# Editing a minibinder against a DUF1876 protein

The target is a DUF1876 domain-containing protein from Streptomycetaceae.

Target sequence: MDTMRHEWDVRLFFDEDGRHTECEARLVGERAPGVTARGASTCSDTDRPEARIGEELAAARALSALARKVFSQASGDIEDEVRRPIHLMY

Starting binder: SERVEEFEKVADELVEKLKKVLPEPDKEDAEEIKKELIEAMKKMVKKPPPLLASVLKGLFNVATGALLGYAKEYGVEEEGKKLIKKLEKIFFS

All structures and outcomes here are computed predictions, untested by experiment.

## Round 1: Ile38Leu

Ile38, in the binder's second helix, makes no lasting contact with the target. Ile38Leu is predicted to leave binding about the same. Leucine stays out of the interface too, and the starting sequence remains the working design.

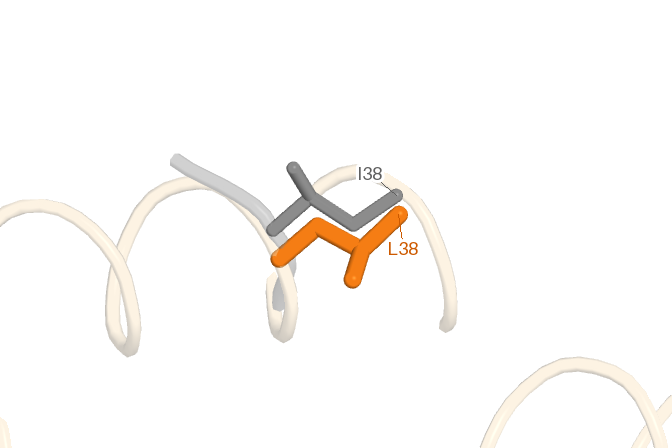
Ile38Leu, with the old side chain gray and the new one orange; target residues, blue elsewhere, are too distant to appear. Dashes in these pictures mark polar contacts in a single prediction; some don't hold up in repeat predictions, and the text doesn't count them.

## Round 2: Leu51His

Leu51, in the binder's third helix, rests against the target's Ile78. With histidine there, modelled binding is on a par with the working design. The ring keeps the Ile78 contact, suggesting some tolerance for polarity, but the edit is not kept.

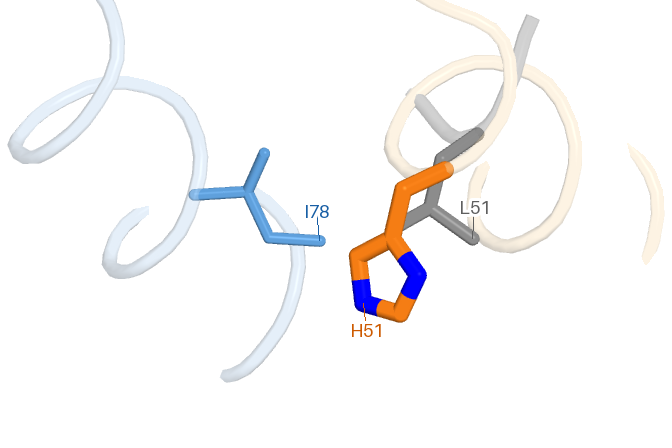
Leu51His beside target Ile78.

## Round 3: Lys43Tyr and Ala63Val

The binder's Lys43 hydrogen-bonds to target Ser75 and forms a salt bridge with Glu79, while its Ala63 grazes target Arg68. The doubly edited binder is predicted to stick far worse, and has no reliable placement. Tyrosine gives up the charge pairing and valine may crowd the interface; either could be responsible.

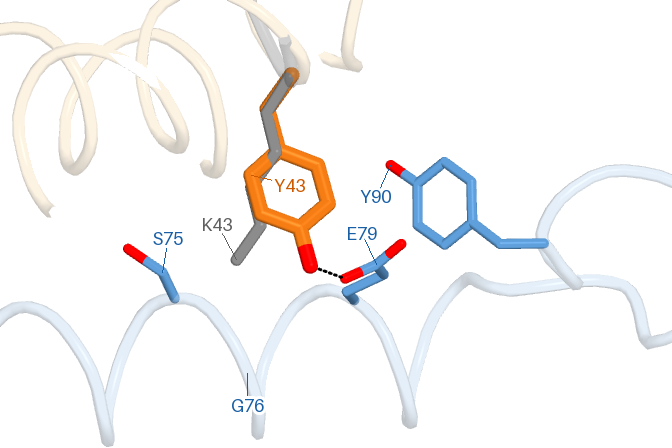
Lys43Tyr with target Ser75, Gly76, Glu79 and Tyr90.

## Round 4: Ile33Asp

Ile33, in the binder's second helix, lies against the target's Arg68. The computed outlook for Ile33Asp is negative, and the binder's position becomes uncertain. Aspartate might pair with arginine, but arginine also has a hydrocarbon stem, which isoleucine probably covers better.

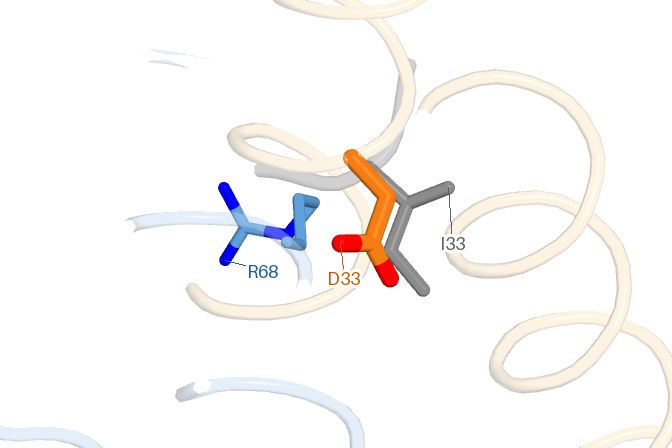
Ile33Asp beside target Arg68.

## Round 5: Leu59Trp

Leu59, in the binder's third helix, nestles against target Phe71 and Ser72. Leu59Trp sends predicted binding downward. No dependable arrangement emerges, perhaps because tryptophan's double ring is too large for this space.

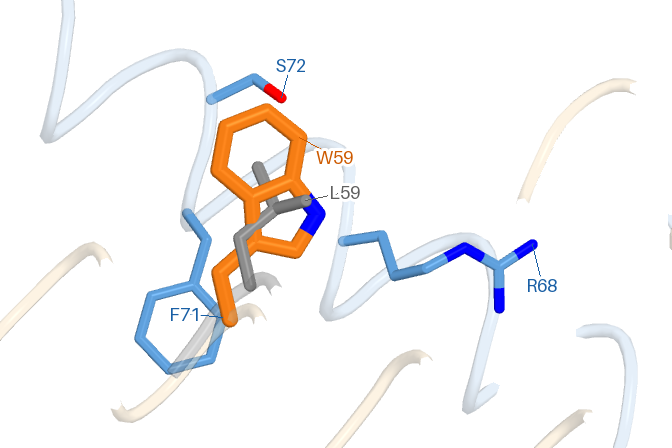
Leu59Trp with target Arg68, Phe71 and Ser72.

## Round 6: Ala66Ile

Further along that helix, Ala66 just brushes the target's Ser64 and Arg68. Ala66Ile reduces modelled binding and leaves the docking unclear. A branched, greasy side chain may be a poor match for these polar neighbors.

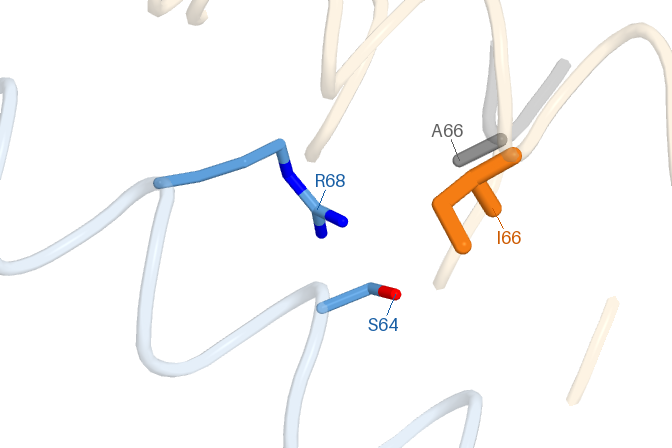
Ala66Ile with target Ser64 and Arg68.

## Round 7: Glu36Trp

The binder's Glu36 lies alongside target Arg68 and forms a salt bridge with it. Glu36Trp is predicted to make a poorer binder than the working design, with no settled position on the target. Lost charge pairing and added bulk are both plausible causes.

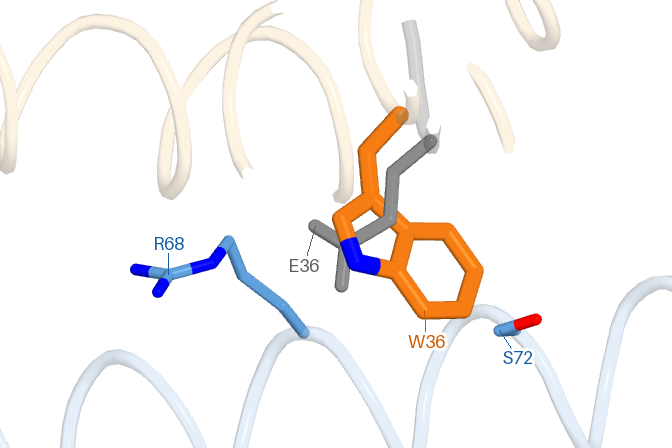
Glu36Trp with target Arg68 and Ser72.

## Round 8: Thr64Leu

The binder's Thr64 sits in the third helix without consistently touching the target. For Thr64Leu, the computed result is roughly a tie. Leucine finds no partner either, which likely explains the indifference, and threonine stays.

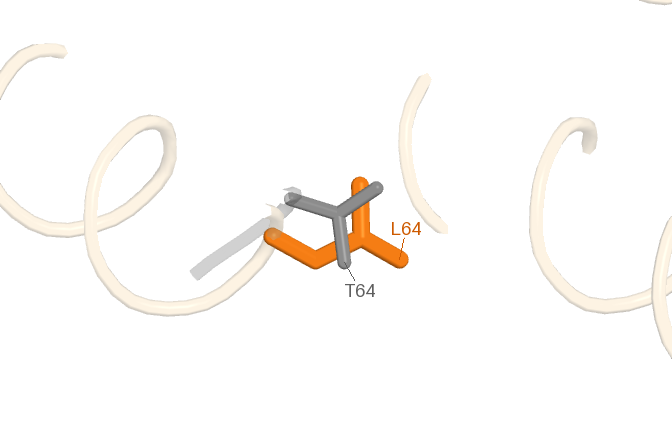
Thr64Leu, with no target residue near enough to draw.

## Round 9: Glu32Tyr and Ile33Arg

The binder's Glu32 forms a salt bridge with target Lys69, and its neighbor Ile33 leans on target Arg68. With both edits, the binder is expected to hold far worse, and cannot be placed with confidence. The pair removes an acid and adds a positive charge beside a positive patch. Repulsion is plausible, though the edits' effects cannot be separated.

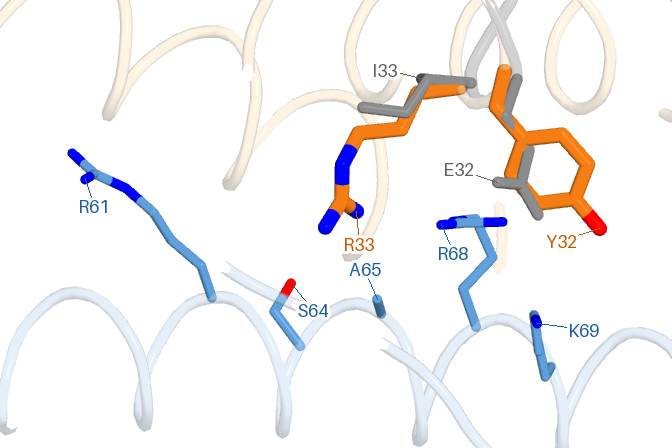
Glu32Tyr and Ile33Arg with target Arg61, Ser64, Ala65, Arg68 and Lys69.

## Round 10: Asp26Glu

Asp26, early in the binder's second helix, has no regular partner on the target. The predicted outlook for Asp26Glu is positive, and it enters the working design.

Glutamate hydrogen-bonds to both the backbone and side chain of target Thr42, and forms a salt bridge with Arg61. The charge is unchanged, so the gain probably comes from reach: one extra methylene lets the acid engage a target strand and helix together.

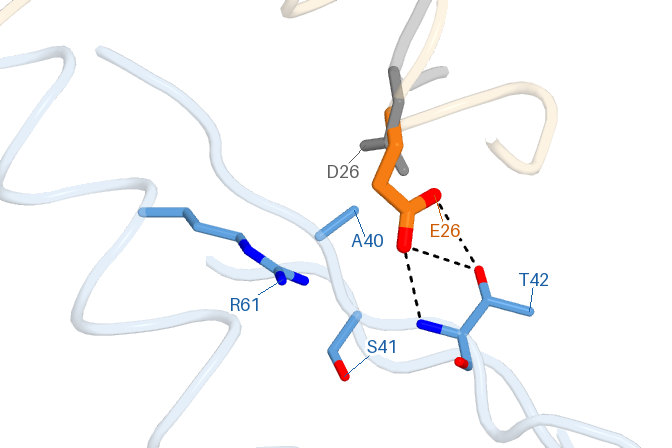
Asp26Glu with target Ala40, Ser41, Thr42 and Arg61.

## Round 11: Glu36Asp and Leu59Thr

The binder's Glu36 pairs with target Arg68, and its Leu59 meets target Phe71 and Ser72. Together, these edits move predicted binding in neither direction, and are not kept.

Aspartate preserves the salt bridge, suggesting that charge matters more than length here. Threonine only skims Phe71, and the binder's Pro25 loses touch with target His20, at no evident net cost.

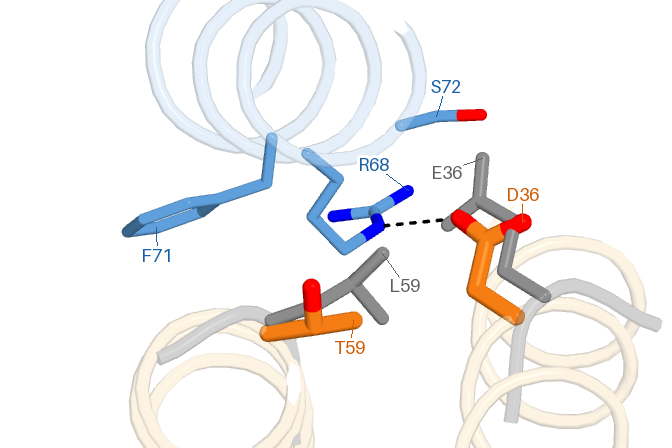
Glu36Asp and Leu59Thr with target Arg68, Phe71 and Ser72.

## Round 12: Ala66Leu

The binder's Ala66 sits at the fringe of target Ser64 and Arg68. Ala66Leu lowers modelled binding relative to the working design.

Leucine reaches target Arg61, but other contacts disappear: binder Pro25 with target Ala40, binder Val62 with target Phe71, and binder Asp29's salt bridge to target Arg68. The hydrophobic bulk may nudge the binder out of position.

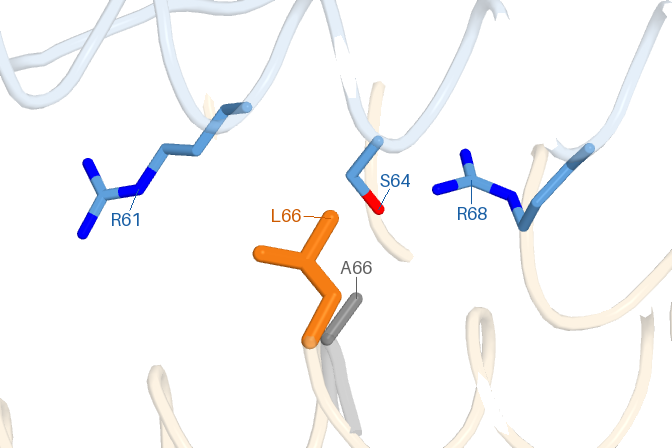
Ala66Leu with target Arg61, Ser64 and Arg68.

## Round 13: Asp29Gln

Asp29, in the binder's second helix, forms a salt bridge with target Arg68. Asp29Gln is predicted to give a better binder, and is carried forward.

Glutamine trades that bridge for contact with Gly39 on a target strand, while the binder's Pro25 leaves target Ala40. Glycine leaves the backbone accessible, which may suit a longer, neutral amide. Arg68 also still has the binder's Glu36 as a partner.

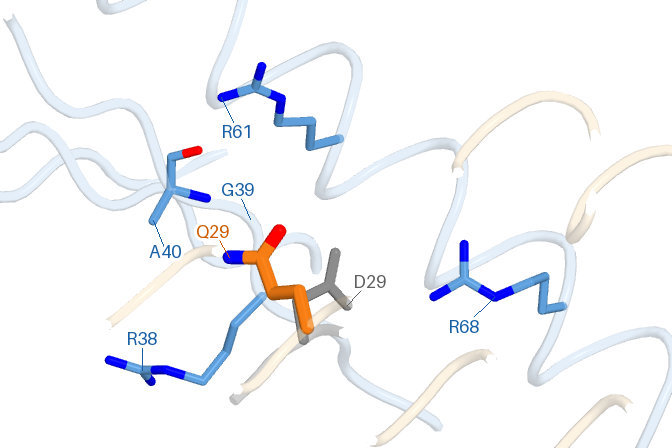
Asp29Gln with target Arg38, Gly39, Ala40, Arg61 and Arg68.

## Round 14: Leu59Thr and Ala63Ser

The binder's Leu59 contacts target Phe71 and Ser72, and one turn away its Ala63 lightly meets target Arg68. The computed result for this pair is a large loss, with no trustworthy docking.

Leu59Thr was tolerated in round 11, which casts suspicion on Ala63Ser. However, the surrounding sequence differs, and two new polar groups together may simply weaken this hydrophobic face.

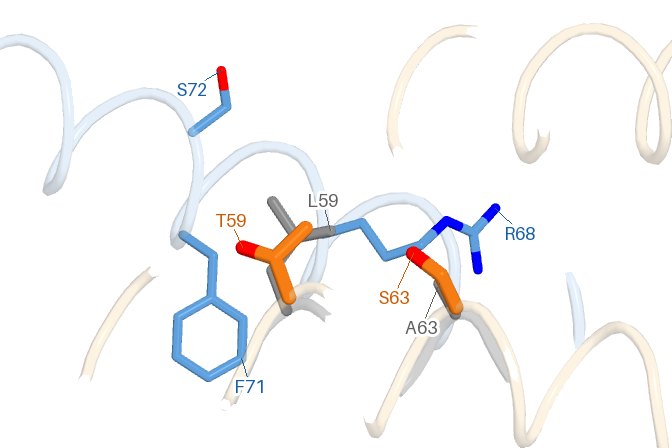
Leu59Thr and Ala63Ser with target Arg68, Phe71 and Ser72.

## Round 15: Leu56Gln and Glu73Asp

In the binder's third helix, Leu56 grazes target Ser75 and Glu73 forms a salt bridge with target Arg61. The binder bearing both edits is predicted to stick better, and becomes the working design.

Gln56 hydrogen-bonds to Ser75, and Asp73 keeps the bridge. The binder's Lys43 and Leu59 lose some packing against target Glu79 and Ser72, respectively. An amide suits a serine hydroxyl, but neither edit is tested alone.

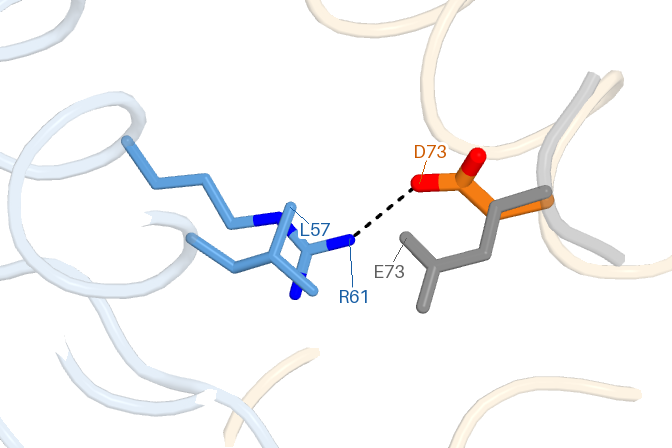
Glu73Asp with target Leu57 and Arg61.

## Round 16: Met41Gln

Met41, in the binder's second helix, has no persistent target contact. The modelled outlook for Met41Gln is neutral, so methionine stays. Glutamine also misses the target. Binder Lys43 and Val62 gain packing with target Glu79 and Ser64, respectively, without apparent benefit.

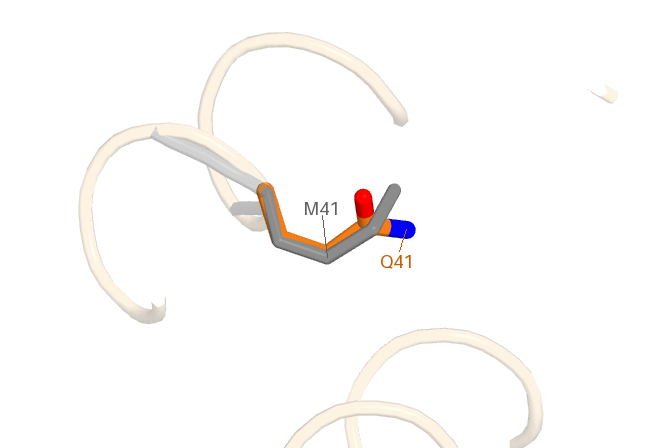
Met41Gln, with no target residue within drawing range.

## Round 17: Ala66Glu

The binder's Ala66 has only glancing contact with target Ser64 and Arg68. With Ala66Glu, predicted binding holds level, and the edit is not adopted.

Glutamate lies against both residues, hydrogen-bonding to Ser64 and forming a salt bridge with Arg68. Size alone therefore seems not to explain the isoleucine and leucine results; polarity probably matters. The contacts don't explain the lack of a gain.

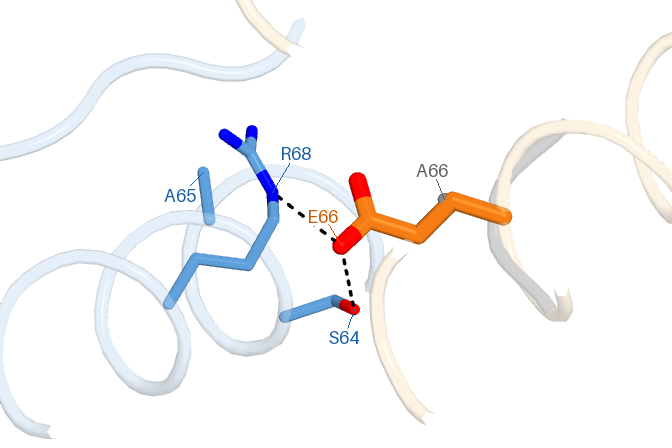
Ala66Glu with target Ser64, Ala65 and Arg68.

## Round 18: Glu26Asp and Gln56Leu

The binder's Glu26 touches target Ser41, hydrogen-bonds to Thr42 and pairs with Arg61, while its Gln56 hydrogen-bonds to target Ser75. Restoring both original residues sharply reduces predicted binding, so the working design stands.

Asp26 retains only the Arg61 bridge, and Leu56 merely brushes Ser75. Binder Lys43 and Leu59 regain packing, while Leu52 loses target Glu79. The missing hydrogen bonds are a likely cause, although only position 26 has been tested separately.

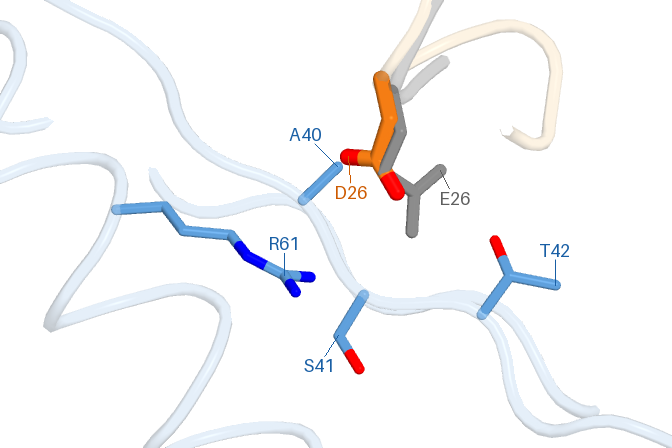
Glu26Asp with target Ala40, Ser41, Thr42 and Arg61.

## What this target wants

The best design carries Asp26Glu, Asp29Gln, Leu56Gln and Glu73Asp. It is predicted to bind far better than the starting sequence, with a confidently modelled interface.

Final binder: SERVEEFEKVADELVEKLKKVLPEPEKEQAEEIKKELIEAMKKMVKKPPPLLASVQKGLFNVATGALLGYAKDYGVEEEGKKLIKKLEKIFFS

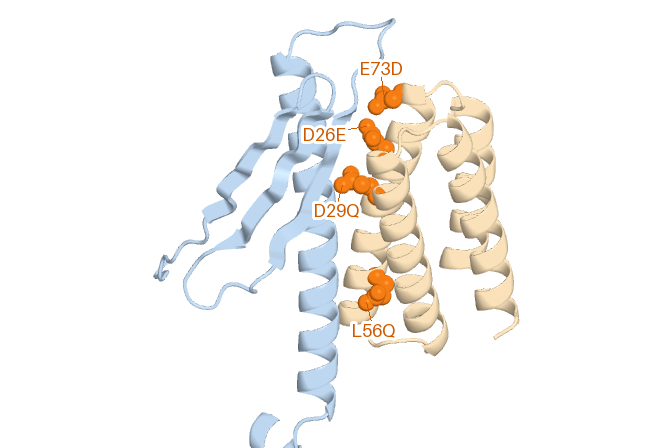
The final complex, with the target pale blue, the binder pale orange and the changed side chains as orange spheres.

Along the target's strand, the predictions favor polar side chains with reach: glutamate at binder position 26 for Thr42 and nearby Arg61, and glutamine at 29, which in the final model hydrogen-bonds to the Arg38 backbone.

Along the target's helix, they favor acids at binder positions 36 and 73, facing Arg68 and Arg61, with isoleucine at 33 against Arg68. The binder's Leu51, Leu52, Val55, Leu59 and Val62 form a hydrophobic face spanning target Phe71 to Ile78. Beside it, binder Lys43 and Gln56 hydrogen-bond to target Ser75, and the lysine pairs with Glu79.

The predictions argue against tryptophan at binder positions 36 or 59, a charge at 33, and large hydrophobic residues at 66. Alanine is the cautious choice at 63, though it was changed only in pairs. The edits at 38, 41 and 64, which lack steady target contact, make little computed difference.